Our target is the basal-body rod modification protein FlgD from a SAR86 cluster bacterium.

Target sequence: MNTVEQIFSPNNSASAQVNSKNDELGQEDFLKLLVAQLKNQDPSNPVENSEFLGQIAQFSMVSGIDSLGVSFDSVASSLFSTQAMQASQLVGKDILIETNTADLTEGESIEGVLESTTSASSVKIVIEDESGLLVQTLDLGNIGAGSTKFAWNGIDSEDTQAPSGAYTLRAEAFVDGSLQGVPIQIFSRVQSIAVDRYNTSVSLELSGNRSVGIGQVREFK

Starting minibinder: SSSDSSDESILEKIRRDNRIMKEILEKQLKPLEELYEKNKKDGNTEISEKLKKPIEKVKKIIKSLA

Modelled complex:
């Protein structure tokens, strides 16, 4: 005579079964736990994908699927709120981004970085005003592969202070006898941040009605 | 130990959080798509149609975590 053995899955003592009255809240709470783990709070209990799979596998009701959609909206909201809070520490700092425009304030310098995959010769940074008029050329000579810093003190080719305003910088170099553009990165001041609730991204607002995504920031100071 | 150098750790923290979340969500996407296909195959059209929106949302979140 054999007794039927009861087997529970190797669960935590609290079964993964969710009360059906609260099925829509169960999915939302699970996804909120995932966001909390990602905020790098000290993980005493690592949450793995198996709990998420268990919740999905129990989805057999239409209301539960609607709750999953709401829960993913909450995940996106929480992620961008966390990124916005972290990014708010960049306000008032200069960020290094790939751009060809800079705002000059009299008495300040425009600083940036050239990135080159190879050594290059006769490297120049051509600076133009909003009208396209040449203001200054910075002669960097030969540069190696990698990152090369540059600065413009705002003095034009006639040794006069250039007025405050917007300028366009482009880097050019000769490689094998032909003129080529070199990618340029410029430090720009962060004035504020914004979160676009229609997109899942954090934006950094710069002077001159420019904005960049936080993923475009290479460095800050 | 310098608090000004913690600004560099801000970007690293954001990048790490994005990488971790992206990995977690990518691991969840496949079971969601399997559930969609199962219900579509079984003729559960109401369920399969409702699954499209959460799947699309997960894909959009993953894409935003580049």

Every structure and every effect on binding here is computed, and none has been measured.

## Step 1: Met21 and Ile61

We begin with M21K and I61L together, and predicted affinity holds level. The binder shifts, and its residue 21 trades the target's Leu34 and Leu38 for Leu79. Residue 61 keeps target Ala76 but exchanges Phe72 for Val75 and Leu79. Gains and losses may cancel, and the starting design remains our template, the best so far.

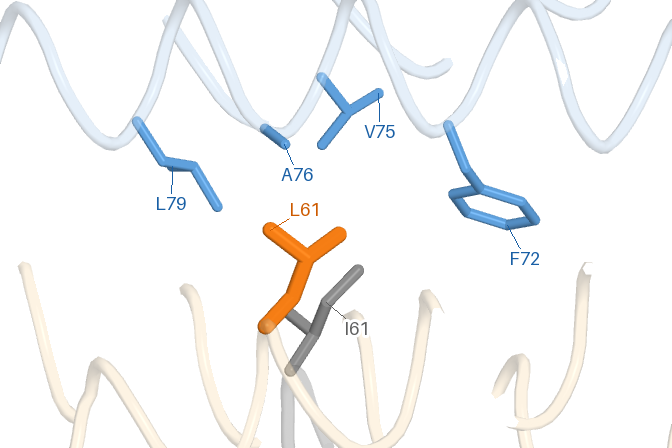
I61L beside target Phe72, Val75, Ala76 and Leu79, with the old side chain gray, the new one orange and target residues blue. Here and below, any dashes link polar atoms that lie close in one sampled model; the discussion ignores those that don't recur across predictions.

## Step 2: Pro31

P31V makes no appreciable difference in silico. The proline rests against target Leu53, while valine finds no lasting partner. As the binder moves, its Arg15 picks up target Arg218, perhaps in compensation. We keep the proline.

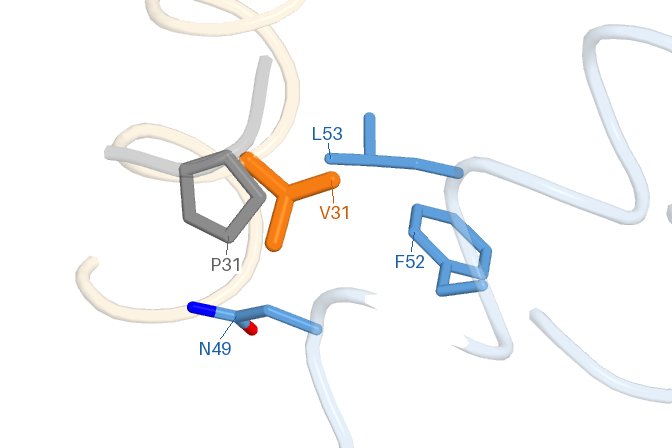
P31V near target Asn49, Phe52 and Leu53, with the old binder overlaid on the new pose.

## Step 3: Pro54

With P54V, predicted affinity rises. In the binder's second helix, proline touches target Ile65, Leu68, Gly69 and Phe72, whereas valine keeps only Leu68 and Phe72, so contacts alone do not explain the gain. Valine restores the backbone NH that proline lacks, and may steady the helix while still offering a nonpolar surface. This variant becomes the template.

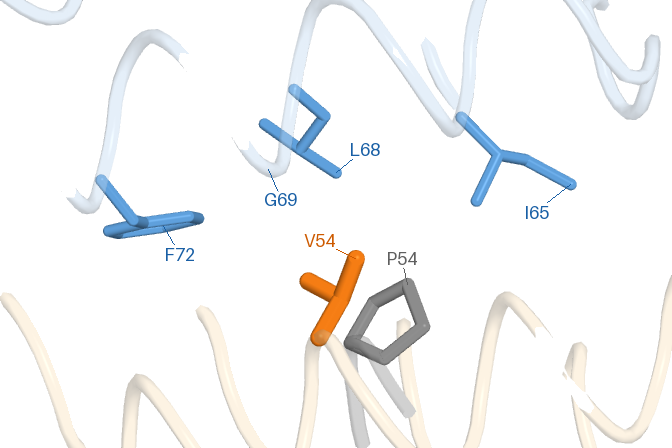
P54V with target Ile65, Leu68, Gly69 and Phe72.

## Step 4: Glu46

Next comes E46V, which leaves predicted affinity where it was. The binder's glutamate lies against target Val62, and the shorter valine only grazes it in a shifted pose. Neither the charge nor a close fit seems essential here, and the template stands.

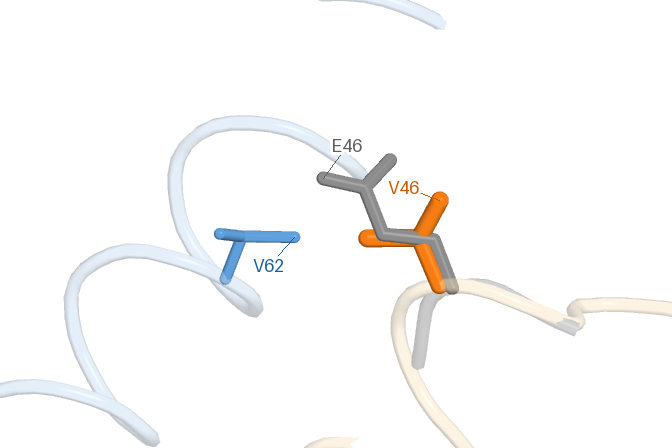
E46V and target Val62, with the old binder superimposed on the new pose.

## Step 5: Glu46 again

E46L also performs on a par with the template in silico. Leucine does reach target Val62, and a shift brings binder Ser64 against target Phe80. Even a well-matched hydrophobic partner for Val62 apparently adds little, so glutamate stays.

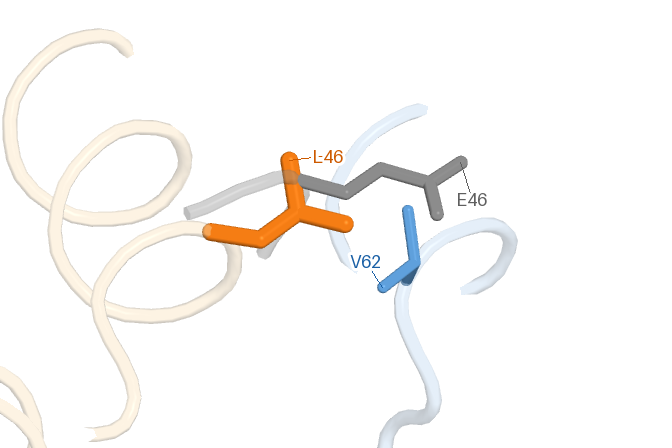
E46L next to target Val62.

## Step 6: Lys57

The mutation K57Y is predicted to destabilize the complex. The binder's lysine lies over target Gly69 and forms a salt bridge with Asp73. Tyrosine hydrogen-bonds to Asp73 and leans on Phe72, while binder Ile61 loses its own hold on that ring. A neutral hydrogen bond is probably a poor substitute for the charge pair, so we retain lysine.

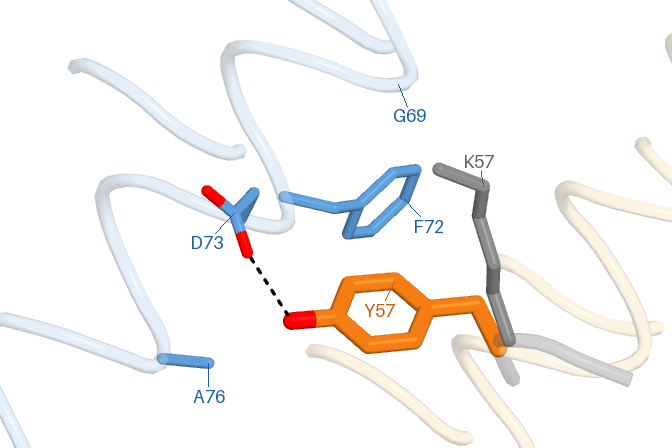
K57Y among target Gly69, Phe72, Asp73 and Ala76.

## Step 7: Leu32

Predicted affinity falls sharply with L32E. The binder's leucine only brushes target Leu68, yet with glutamate the complex has no reliable modelled arrangement. A charge beside this nonpolar patch may be costly to bury, or leucine may support the binder's own fold. We discard the mutation.

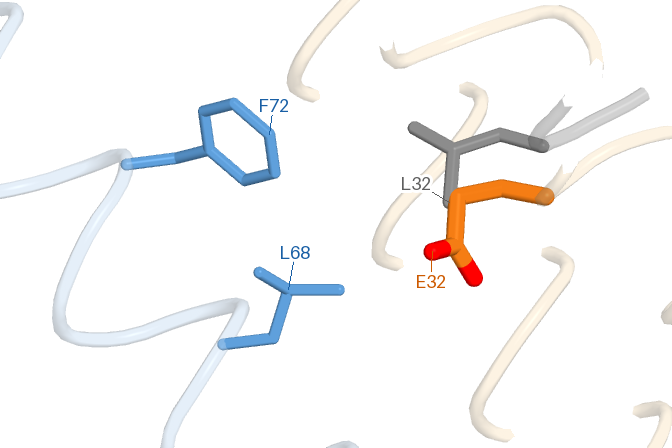
L32E near target Leu68 and Phe72.

## Step 8: Asn18 and Ile20

Pairing N18T with I20A has no clear effect on predicted affinity. Binder Asn18 skims target Leu79 and Gln83, and threonine skims just Gln83. Alanine gives up the contact that Ile20 makes with target Gln41. Both positions look peripheral, and neither mutation is kept.

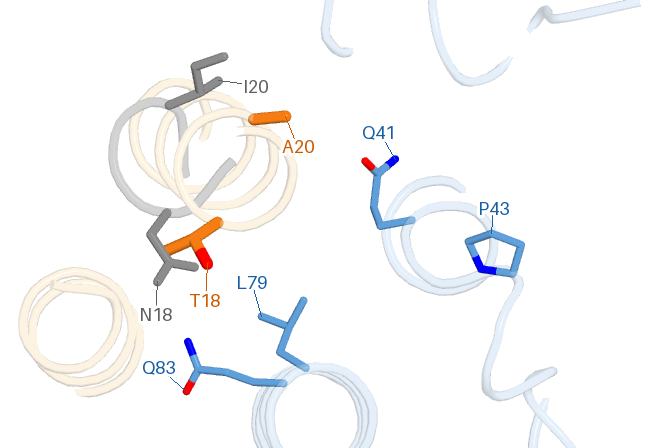
I20A and N18T with target Gln41, Pro43, Leu79 and Gln83.

## Step 9: Ile14 and Lys50

The combination of I14Q and K50H underperforms in silico. Binder Ile14 nestles against target Gln86 and Ile214, while glutamine hardly reaches Gln86. Histidine preserves the lysine's packing on target Val62, Ile65 and Asp66, but the salt bridge to Asp66 becomes a hydrogen bond. Either loss could be responsible, and we keep the template.

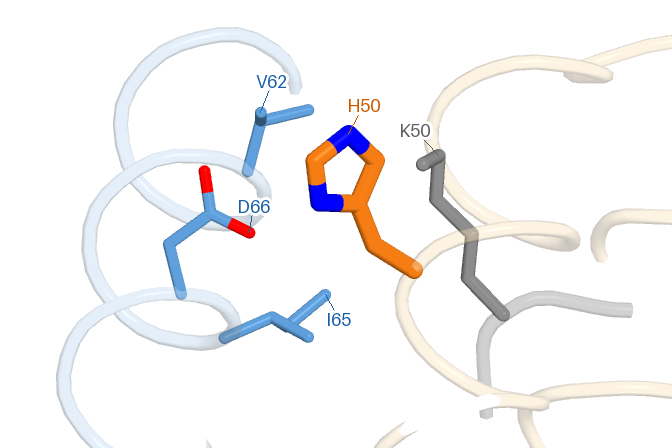
K50H beside target Val62, Ile65 and Asp66.

## Step 10: Ile10

With I10V, predicted affinity is essentially unchanged. Isoleucine makes only glancing contact with target Gln89, whereas valine, in a shifted pose, settles against Gln86, Leu90 and Phe220. Meanwhile binder Leu11 loses target Glu219. The new contacts bring no net benefit, and we set this variant aside.

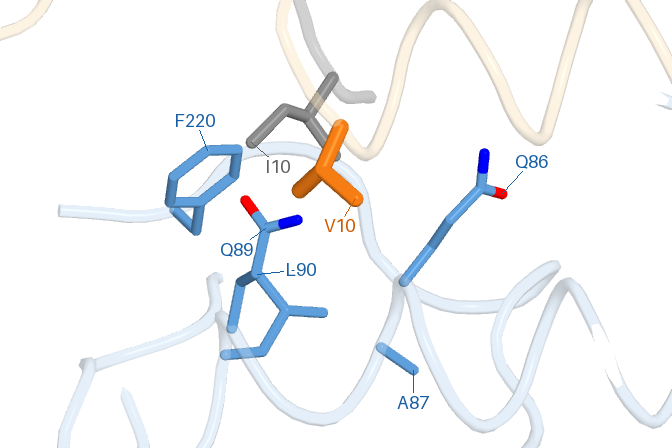
I10V with target Gln86, Ala87, Gln89, Leu90 and Phe220, the old binder overlaid on the new pose.

## Step 11: Ile20

I20V is neutral in silico. Like alanine before it, valine lets go of target Gln41, reinforcing the impression that this contact contributes little. The template keeps its isoleucine.

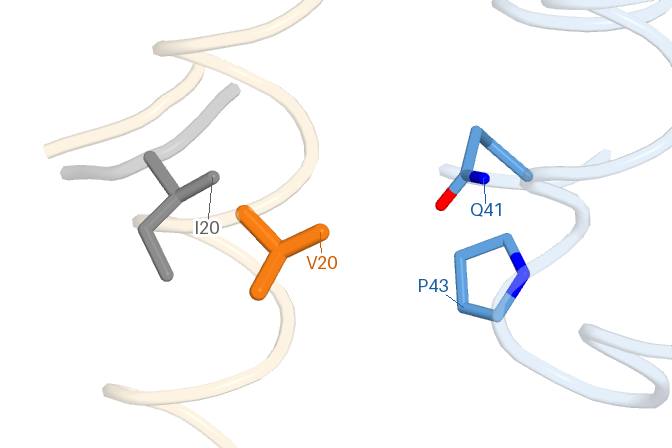
I20V near target Gln41 and Pro43.

## Step 12: Asp7 and Leu32

Together, D7E and L32E are predicted to destabilize the complex severely. In the template, binder Asp7 forms a salt bridge with target Lys93 and touches Phe220, while Leu32 grazes target Leu68. The variant yields no trustworthy pose to compare. L32E does similar damage alone, so it is the likely cause and D7E cannot be judged. Both are dropped.

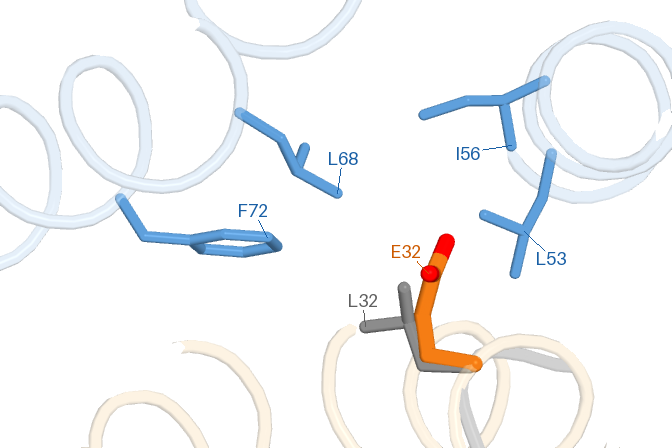
L32E with target Leu53, Ile56, Leu68 and Phe72, the variant overlaid on the earlier design's pose.

## Step 13: Ile10 again

I10F outperforms the template in silico. Where isoleucine just reaches target Gln89, phenylalanine spreads across Gln86, Gln89, Leu90 and Phe220. Valine meets much the same patch without benefit, which suggests that the broad aromatic ring fills it better. The binder also shifts, and new contacts from its Met21, Ile24 and Leu35 may contribute. We carry I10F forward.

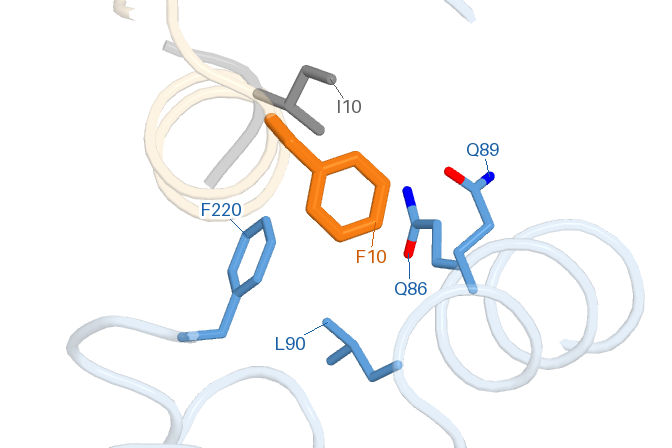
I10F against target Gln86, Gln89, Leu90 and Phe220, with the old binder superimposed on the new pose.

## Step 14: Asp7 and Ser64

When D7S and S64M go in together, predicted affinity rises. Binder Asp7 has no stable partner in the current template, but serine touches target Phe220 and hydrogen-bonds to its backbone. Residue 64 keeps its backbone hydrogen bond to target Gln83, and methionine adds packing against Ala76, Leu79, Phe80 and Thr200, a largely nonpolar surface suited to its flexible chain. The pose shifts too, and we cannot divide the credit between the mutations. Both enter the template.

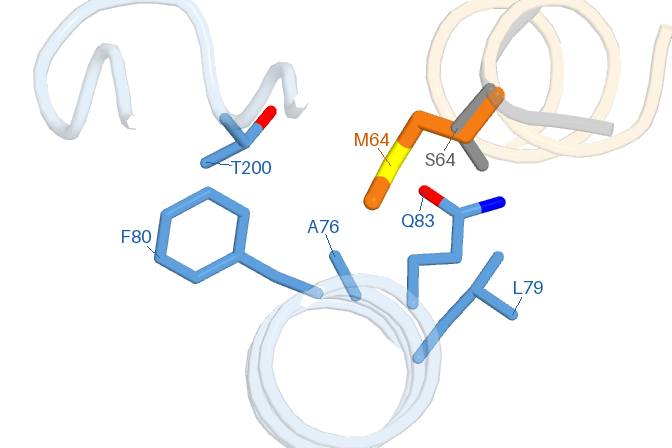
S64M with target Ala76, Leu79, Phe80, Gln83 and Thr200, the old binder overlaid on the new pose.

## Step 15: Met64

M64R lowers predicted affinity. Arginine retains target Leu79, Thr200 and the bond to Gln83, and adds a hydrogen bond to the Thr200 backbone. But it loses Ala76 and Phe80, and the shifted binder slips off target Val62 and Gly69. Nonpolar coverage seems worth more here than the added polar bond, so methionine stays.

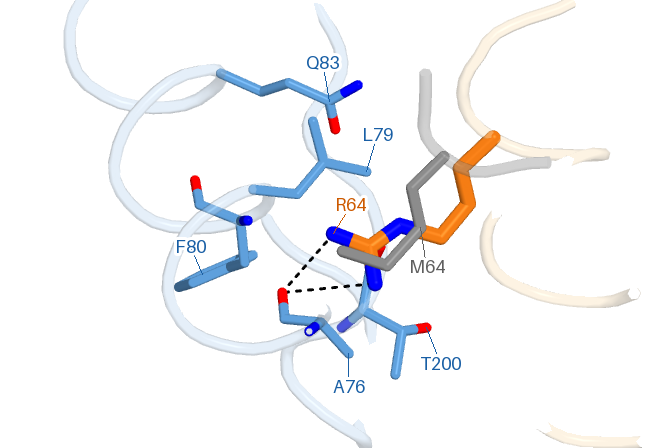
M64R among target Ala76, Leu79, Phe80, Gln83 and Thr200.

## Step 16: Leu25

L25V neither helps nor hurts noticeably in silico. The binder's leucine touches target Phe72, while the shorter valine has no consistent partner in the shifted pose. Other binder residues may cover that ring well enough. The template is unchanged.

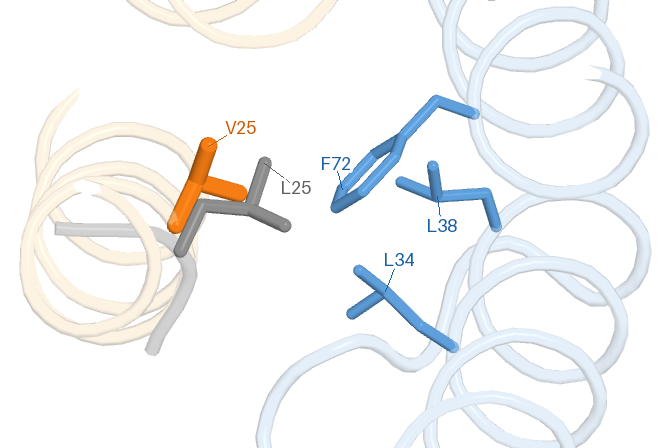
L25V near target Leu34, Leu38 and Phe72.

## The design and its interface

The best design comes from step 14 and carries D7S, I10F, P54V and S64M. It far outperforms the starting binder in silico, and its interface is modelled with confidence.

Final sequence: SSSDSSSESFLEKIRRDNRIMKEILEKQLKPLEELYEKNKKDGNTEISEKLKKVIEKVKKIIKMLA

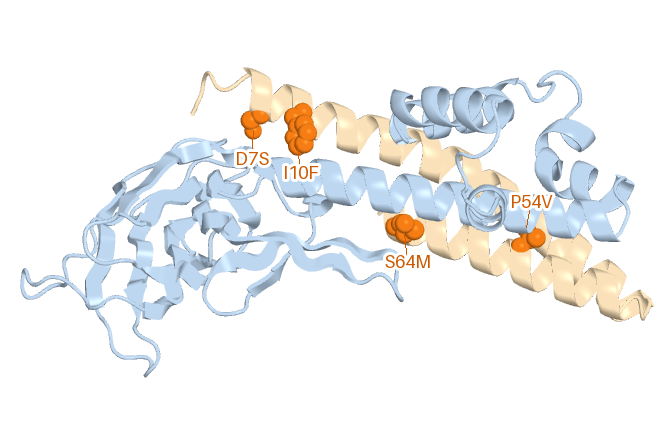
The whole final complex, with the target pale blue, the binder pale orange and side chains that differ from the start as orange spheres.

So what does this target want? The predictions favor nonpolar side chains along the binder's second helix. Val54, Val58 and Ile61 gather around target Phe72, and Met64 covers Ala76, Leu79 and Phe80. Beside them, the predictions favor lysine at binder position 57, facing target Asp73, and probably at 50, facing Asp66, although that lysine is only changed alongside Ile14.

On the first helix, they favor an aromatic ring at binder position 10, against target Leu90 and Phe220. Binder Leu11 and Ile14 add packing nearby, while Ser7 and Arg15 hydrogen-bond to the target's backbone, though none of these is tested alone. Binder positions 20, 25, 31 and 46 tolerate the substitutions tried without any predicted gain.

The predictions argue against proline at binder position 54, arginine at 64, tyrosine in place of Lys57 and, most strongly, glutamate at 32, where leucine should stay even though it makes so little contact with the target.